The target is a DUF1844 domain-containing protein from the Cyanobacteriota/Melainabacteria group.

Target sequence: MRNDSDTNIAVPIAQDRLQGLEQELLAAETKYGLQSGEAGLALMALVEFLQTRPGNEERIKRLNERIDEIYEIYKAACEE

Starting antibody Fv, numbered sequentially along each chain: VH: QVQLQQSGAELMKPGASVKISCKATGYSITGHTMAWVKQRPGHGLEWIGEIFPSLDFLNYNEKFKGKATFTADTSSNTAYMQLSSLTSEDSAVYYCARLNTKKGGLDYWGQGTTLTVSS VL: DIQMTQTTSSLSASLGDRVTISCRASQDISNKLNWYQQKPDGTVKLLIYYASSLQSGVPSRFSGSGSGTDYSLTISNLEQEDIATYFCQQQVSFRSTFGGGTKLEIK

Computed backbone of the complex, before any changes:
Amino acid sequence: MRNDSDTNIAVPIAQDRLQGLEQELLAAETKYGLQSGEAGLALMALVEFLQTRPGNEERIKRLNERIDEIYEIYKAACEE
Amino acid sequence: QVQLQQSGAELMKPGASVKISCKATGYSITGHTMAWVKQRPGHGLEWIGEIFPSLDFLNYNEKFKGKATFTADTSSNTAYMQLSSLTSEDSAVYYCARLNTKKGGLDYWGQGTTLTVSS
Amino acid sequence: DIQMTQTTSSLSASLGDRVTISCRASQDISNKLNWYQQKPDGTVKLLIYYASSLQSGVPSRFSGSGSGTDYSLTISNLEQEDIATYFCQQQVSFRSTFGGGTKLEIK
Repeated sequence: MRNDSDTNIAVPIAQDRLQGLEQELLAAETKYGLQSGEAGLALMALVEFLQTRPGNEERIKRLNERIDEIYEIYKAACEE
Repeated sequence: QVQLQQSGAELMKPGASVKISCKATGYSITGHTMAWVKQRPGHGLEWIGEIFPSLDFLNYNEKFKGKATFTADTSSNTAYMQLSSLTSEDSAVYYCARLNTKKGGLDYWGQGTTLTVSS
Repeated sequence: DIQMTQTTSSLSASLGDRVTISCRASQDISNKLNWYQQKPDGTVKLLIYYASSLQSGVPSRFSGSGSGTDYSLTISNLEQEDIATYFCQQQVSFRSTFGGGTKLEIK
């Protein structure tokens, strides 16, 4: 059990997690493309994390718009 | 007519790996998403993830990352799911199912593959 | 993740009855909801897609309704072959989830 202040430890851990998710998004975009399914998955992971934090509502909205666009492209790739 | 035929029941020991096949007839798996679903006795259906072979796109439920691995062999029109490091929690019936993106639903299902993991 | 809830896990009804099975999403899913039938032998079929559209080959006594977060499957004139477990599923985007299922038994 940790006895240190949660506020001091929690802030660096949250920033590290956020930075890691942003790096994974960039990696997916670079390797697979900005509108790839892999970029879509990385965006969804980033949104999931941001939803646990106050103050991100506008960013989440823009990220969800990107996810929706990617999913429509994904569906269009499906053969009939 | 579309059909998904899965491999037969498996009896496995803890710690082993198993590979379940799902052979499609009546369409090409190359341009379609194949989903995988788990059902434990007395439990509901649990979405494991999906593969879209022509894009080499793999999408796993977070719960199954590291447990399940999807592959596809487009020359035999067969999708595969491998489950690793088996435990009793992996004992279940496993289904493959095709996603119809126009409908947004899983319109054809395999017959299910029963996996029993026993000590 | 979007959680799908079927609060009724088991339901008994008589032949000829009208049965309604409910499903609730934890957020608006914009009618991107499907219904599946699983027979006792394990066979699974799509019944309804996009909340209310009937899958080809499914009897017209099955219908779906609802919007937003609340959805229902209705079976009119219940028949013996309708003994099954019924699952709802959302397919809004890349992540999909199922409801817990509703087992239908004939009295």

All structures and binding outcomes here come from computation, and none has been measured.

## Heavy-chain D56->N

The predicted consequence of heavy-chain D56->N is a gain in binding, so this variant becomes the working design. Both side chains only graze target E38 from CDR-H2, but asparagine is neutral, which plausibly relieves repulsion between two carboxylates. Elsewhere, light-chain F94 picks up target G40, while heavy-chain K102 loses its salt bridge to target E80.

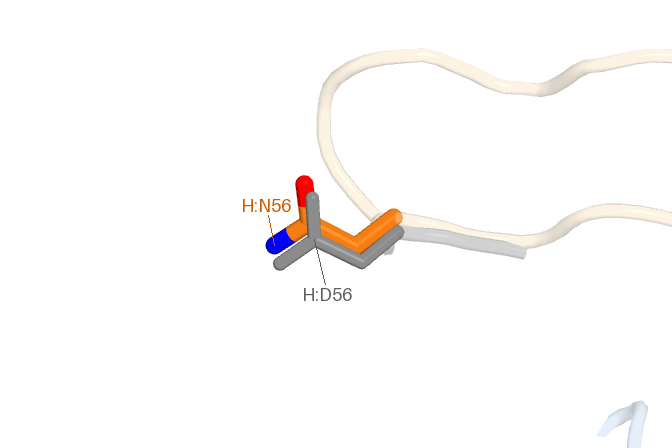
Heavy-chain D56->N, with the old side chain gray and the new one orange; target residues, blue in close-ups, are too distant to be drawn here. Throughout, dashed lines are the polar contacts of just the one model drawn; the text follows the consensus of the predictions, so the two can differ.

## Heavy-chain G31->R

Heavy-chain G31->R is expected to make a poorer binder than the working design, and it is dropped. The CDR-H1 glycine forms a backbone-to-backbone hydrogen bond with target E79. Arginine gives this up and rests against target E80, while heavy-chain H32 also loses its packing on E79. A positive charge looks attractive beside this acidic tail, but apparently does not repay the lost backbone fit.

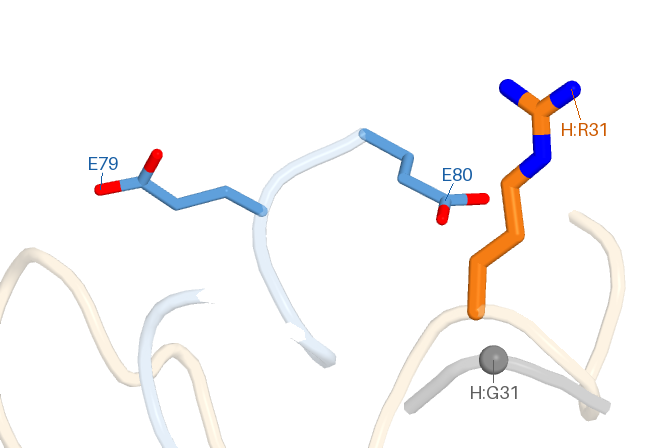
Heavy-chain G31->R beside target E79 and E80.

## Heavy-chain N59->Y + light-chain F94->Y

With heavy-chain N59->Y + light-chain F94->Y, modelled recognition of the target is far poorer, and neither is kept. N59, in CDR-H2, lies against target L41. F94, in CDR-L3, nestles among target G37, G40, L41, M44, I70, Y71 and Y74. The variant has no reliable bound structure. Crowding at L41 or a hydroxyl forced into a greasy pocket could each be responsible.

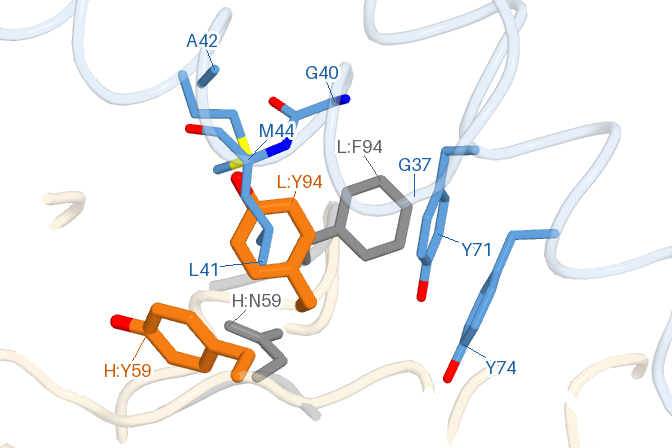
Heavy-chain N59->Y + light-chain F94->Y, overlaid on the earlier pose near target L41, M44, Y71 and Y74.

## Light-chain Q91->V + F94->Y

Predicted engagement fades sharply with light-chain Q91->V + F94->Y, so the working design stays. Q91, in CDR-L3, only brushes target Y71, whereas F94 fills the hydrophobic pocket. Again the complex cannot be modelled with confidence. The recurring tyrosine is the natural suspect, though it is never tested alone.

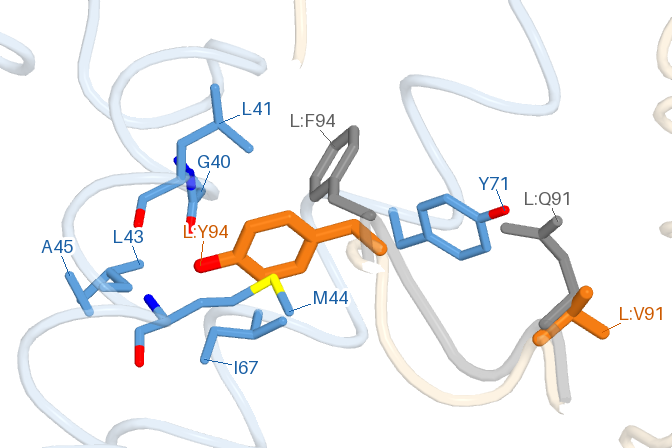
Light-chain Q91->V + F94->Y, overlaid on the earlier pose near target L41, M44, I67 and Y71.

## Heavy-chain L55->S

Set against the working design, heavy-chain L55->S is predicted to be a much weaker binder and is discarded. This CDR-H2 leucine leans on target Y74, and with serine no dependable pose emerges. A small polar side chain may cover the ring poorly or fail to support the loop's shape.

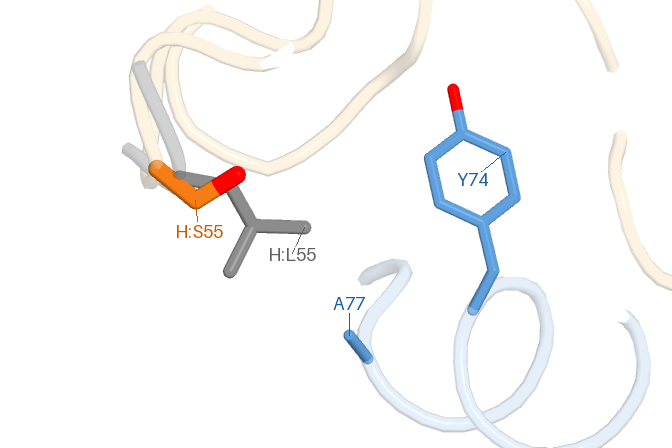
Heavy-chain L55->S, overlaid on the earlier pose beside target Y74 and A77.

## Heavy-chain F52->L + light-chain S93->F

The heavy-chain F52->L + light-chain S93->F variant is computed to bind more strongly, and both replacements carry forward. In CDR-H2, L52 keeps the phenylalanine's contacts with target Y74 and C78 but lets go of A77. In CDR-L3, S93 hardly reaches target M44, I67 and Y71. F93 settles against all of them plus D68, and its backbone hydrogen-bonds to Y71.

Burying more hydrophobic surface is an appealing explanation, but neither replacement is isolated. Heavy-chain L55 also loses contact with target Y74 here, which suggests that the problem with L55->S goes beyond that contact.

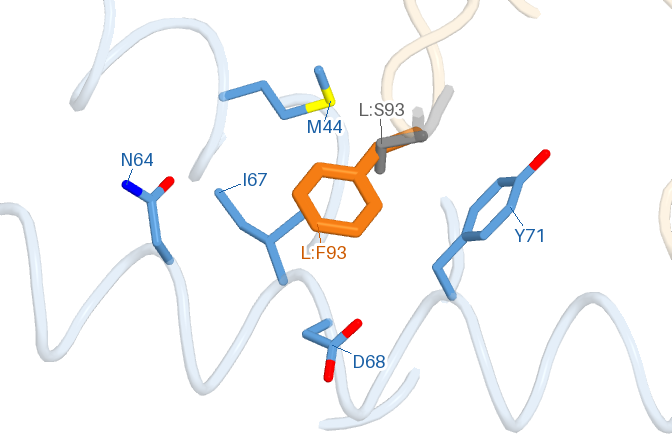
Light-chain S93->F among target M44, N64, I67, D68 and Y71.

## Heavy-chain F57->L + N59->F

Heavy-chain F57->L + N59->F brings a large predicted loss in complex formation and is set aside. F57 spreads from CDR-H2 across target G37, E38, L41 and Y74, with N59 beside it on L41. The variant yields no trustworthy pose. Shifting the ring along the loop may spoil the fit around L41, but either replacement could be the cause.

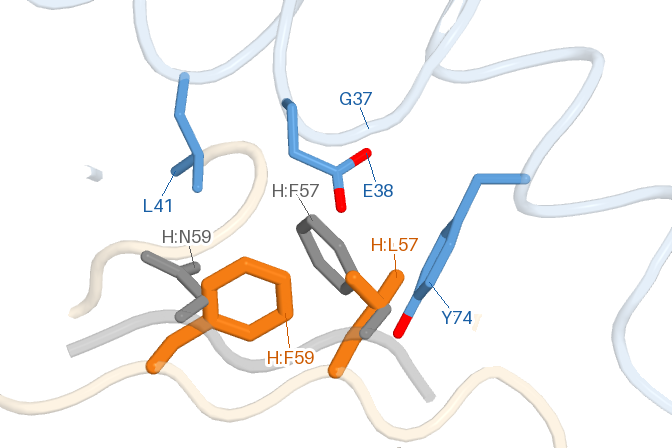
Heavy-chain F57->L + N59->F near target G37, E38, L41 and Y74.

## Heavy-chain F57->Y

Heavy-chain F57->Y is expected to leave the binder far inferior to the working design, so phenylalanine stays. Tyrosine still reaches target G37 and Y74 but loses E38 and L41. The only chemical difference is a hydroxyl, which probably displaces the ring because it needs both room and a hydrogen-bond partner.

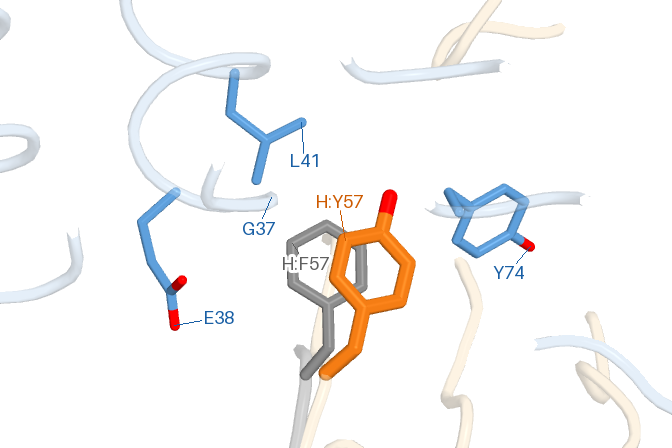
Heavy-chain F57->Y with target G37, E38, L41 and Y74.

## Light-chain R95->S

In the light-chain R95->S variant, predicted recognition is much worse, and arginine is retained. R95, in CDR-L3, lies along target M44, while serine makes no lasting contact. Arginine's long aliphatic stem is useful for packing, and its charge may also suit this acidic target. Small gains elsewhere, including heavy-chain L55 returning to target Y74, do not compensate.

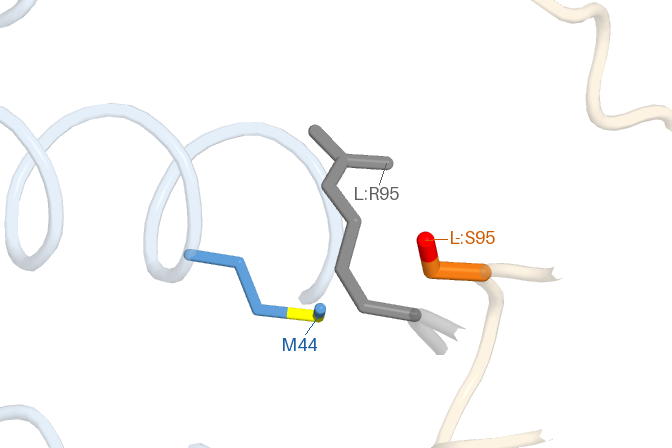
Light-chain R95->S next to target M44.

## Light-chain F94->G

With light-chain F94->G, modelled engagement collapses, and the replacement is dropped. Contacts with target G40, L41, M44, I70, Y71 and Y74 dwindle to a faint touch on L41. Neighbouring light-chain F93 gains target Y74 but leaves I67 and D68. The F94 ring thus seems both to fill the pocket and to hold its loop in position.

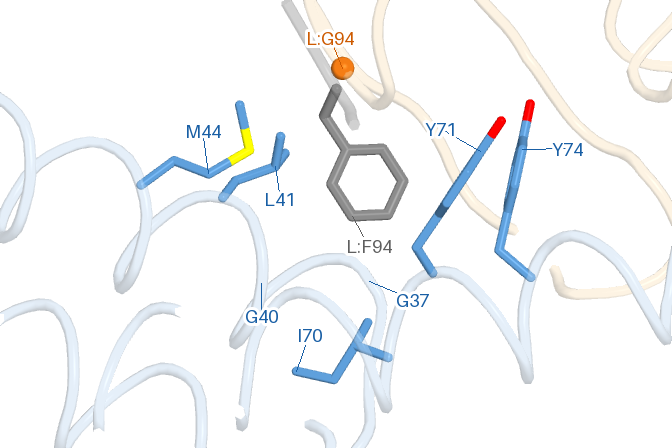
Light-chain F94->G at the pocket lined by target G40, L41, M44, I70, Y71 and Y74.

## Heavy-chain F57->P

The heavy-chain F57->P variant is modelled as a far weaker binder than the working design and is not kept. No convincing complex forms. Proline probably cannot span target G37, E38, L41 and Y74 as phenylalanine does, and its restricted backbone may distort CDR-H2.

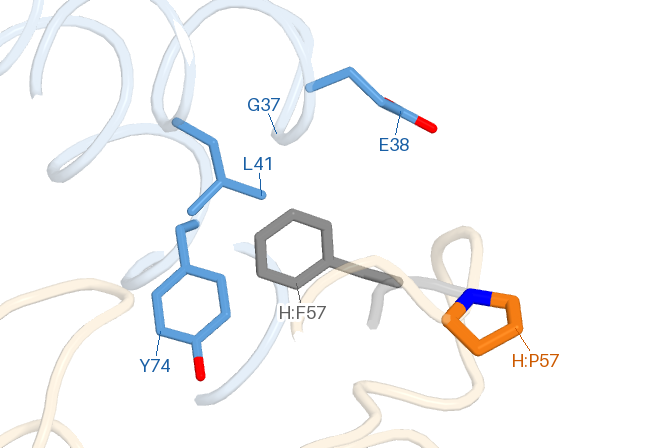
Heavy-chain F57->P facing target G37, E38, L41 and Y74.

## Heavy-chain N56->R

Heavy-chain N56->R is predicted to bind about as strongly as the working design, which keeps asparagine. Arginine, too, merely skims target E38 and forms no salt bridge, although heavy-chain L55 regains target Y74. The benefit at this position seems to come from removing the negative charge, with little added by reversing it.

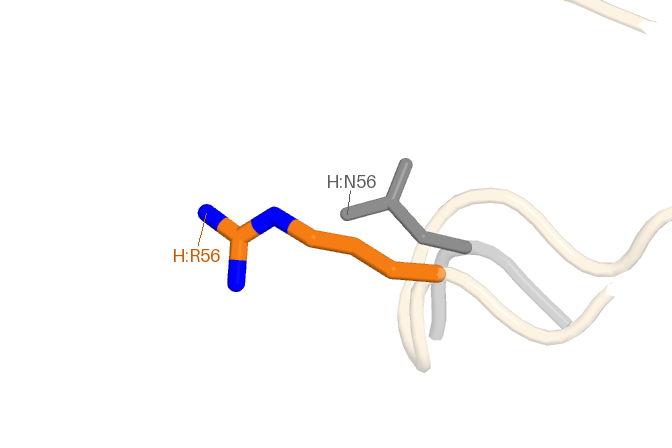
Heavy-chain N56->R, with no target residue near enough to show.

## Heavy-chain F57->Y + light-chain F93->G

For heavy-chain F57->Y + light-chain F93->G, the computed result is a steep loss in binding, and both are discarded. The variant has no credible pose. Glycine removes the ring that covers target M44, I67, D68 and Y71, but F57->Y is already very costly alone, so this says little about position 93.

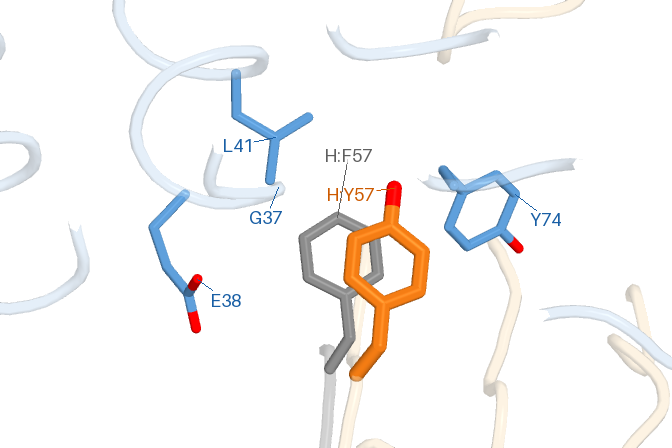
Heavy-chain F57->Y near target G37, E38, L41 and Y74.

## Light-chain Q91->K

Light-chain Q91->K is predicted to make the binder superior to the working design, and it is carried forward. Lysine only brushes target Y71, just as glutamine does, so the contacts do not explain the gain. Longer-range attraction to the acidic target is one possibility.

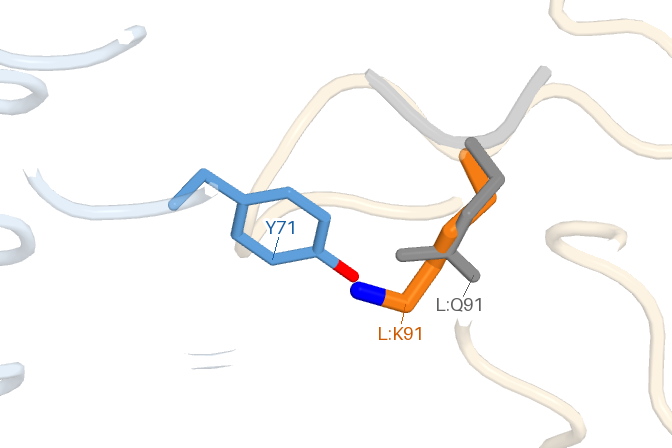
Light-chain Q91->K near target Y71.

## Heavy-chain N56->Y + light-chain F94->I

With heavy-chain N56->Y + light-chain F94->I, modelled recognition is far poorer, and the working design stands. Y56 has no persistent target contact. I94 keeps only target L41 and Y71, and heavy-chain F57 and N59 both come away from L41. A new salt bridge from light-chain K32 to target D68 does not rescue the variant. Branched isoleucine probably fills the pocket less well than a flat ring, though Y56 may contribute.

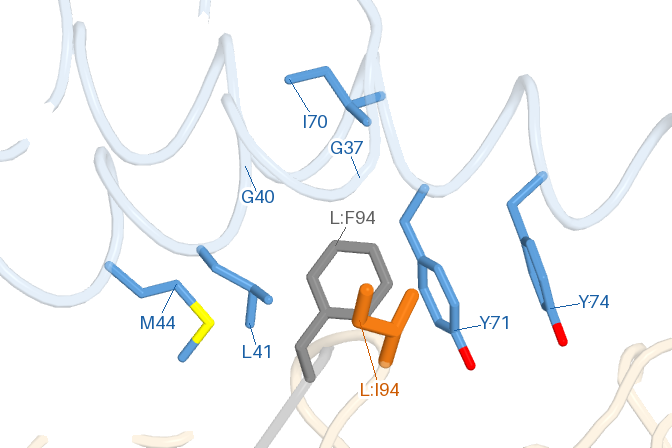
Light-chain F94->I among target G40, L41, M44, I70, Y71 and Y74.

## What this target wants

The best design combines heavy-chain F52->L + D56->N with light-chain Q91->K + S93->F. Its interface is modelled confidently, and its predicted binding is far better than the starting design's.

Final sequence: VH: QVQLQQSGAELMKPGASVKISCKATGYSITGHTMAWVKQRPGHGLEWIGEILPSLNFLNYNEKFKGKATFTADTSSNTAYMQLSSLTSEDSAVYYCARLNTKKGGLDYWGQGTTLTVSS VL: DIQMTQTTSSLSASLGDRVTISCRASQDISNKLNWYQQKPDGTVKLLIYYASSLQSGVPSRFSGSGSGTDYSLTISNLEQEDIATYFCQQKVFFRSTFGGGTKLEIK

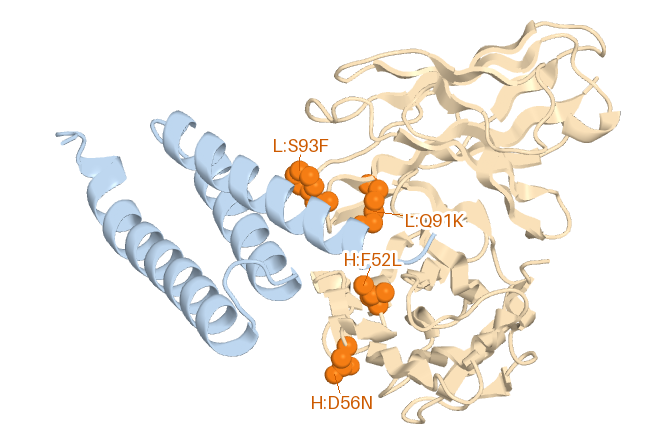
The final complex, with the target pale blue, the binder pale orange and the replaced side chains as orange spheres.

The predictions favor close hydrophobic coverage of the helical face around target L41, M44, Y71 and Y74. Phenylalanines at light-chain 94 and heavy-chain 57 carry this patch, and every variant that changes either fares much worse. Light-chain F93 extends the coverage toward target I67, while leucines at heavy-chain 52 and 55 flank target Y74, to which heavy-chain T33 hydrogen-bonds.

Around the edge, they favor avoiding an acid at heavy-chain 56, placing lysine at light-chain 91 and keeping glycine at heavy-chain 31 for its backbone bond to target E79. Long basic side chains suit light-chain 95, which in the final model rests on target M44 and pairs with E48, and heavy-chain 102, which pairs with target E80.

They argue against adding hydroxyls to the central rings, shrinking heavy-chain L55 or light-chain R95 to serine, and adding positive charge at the expense of an existing backbone hydrogen bond.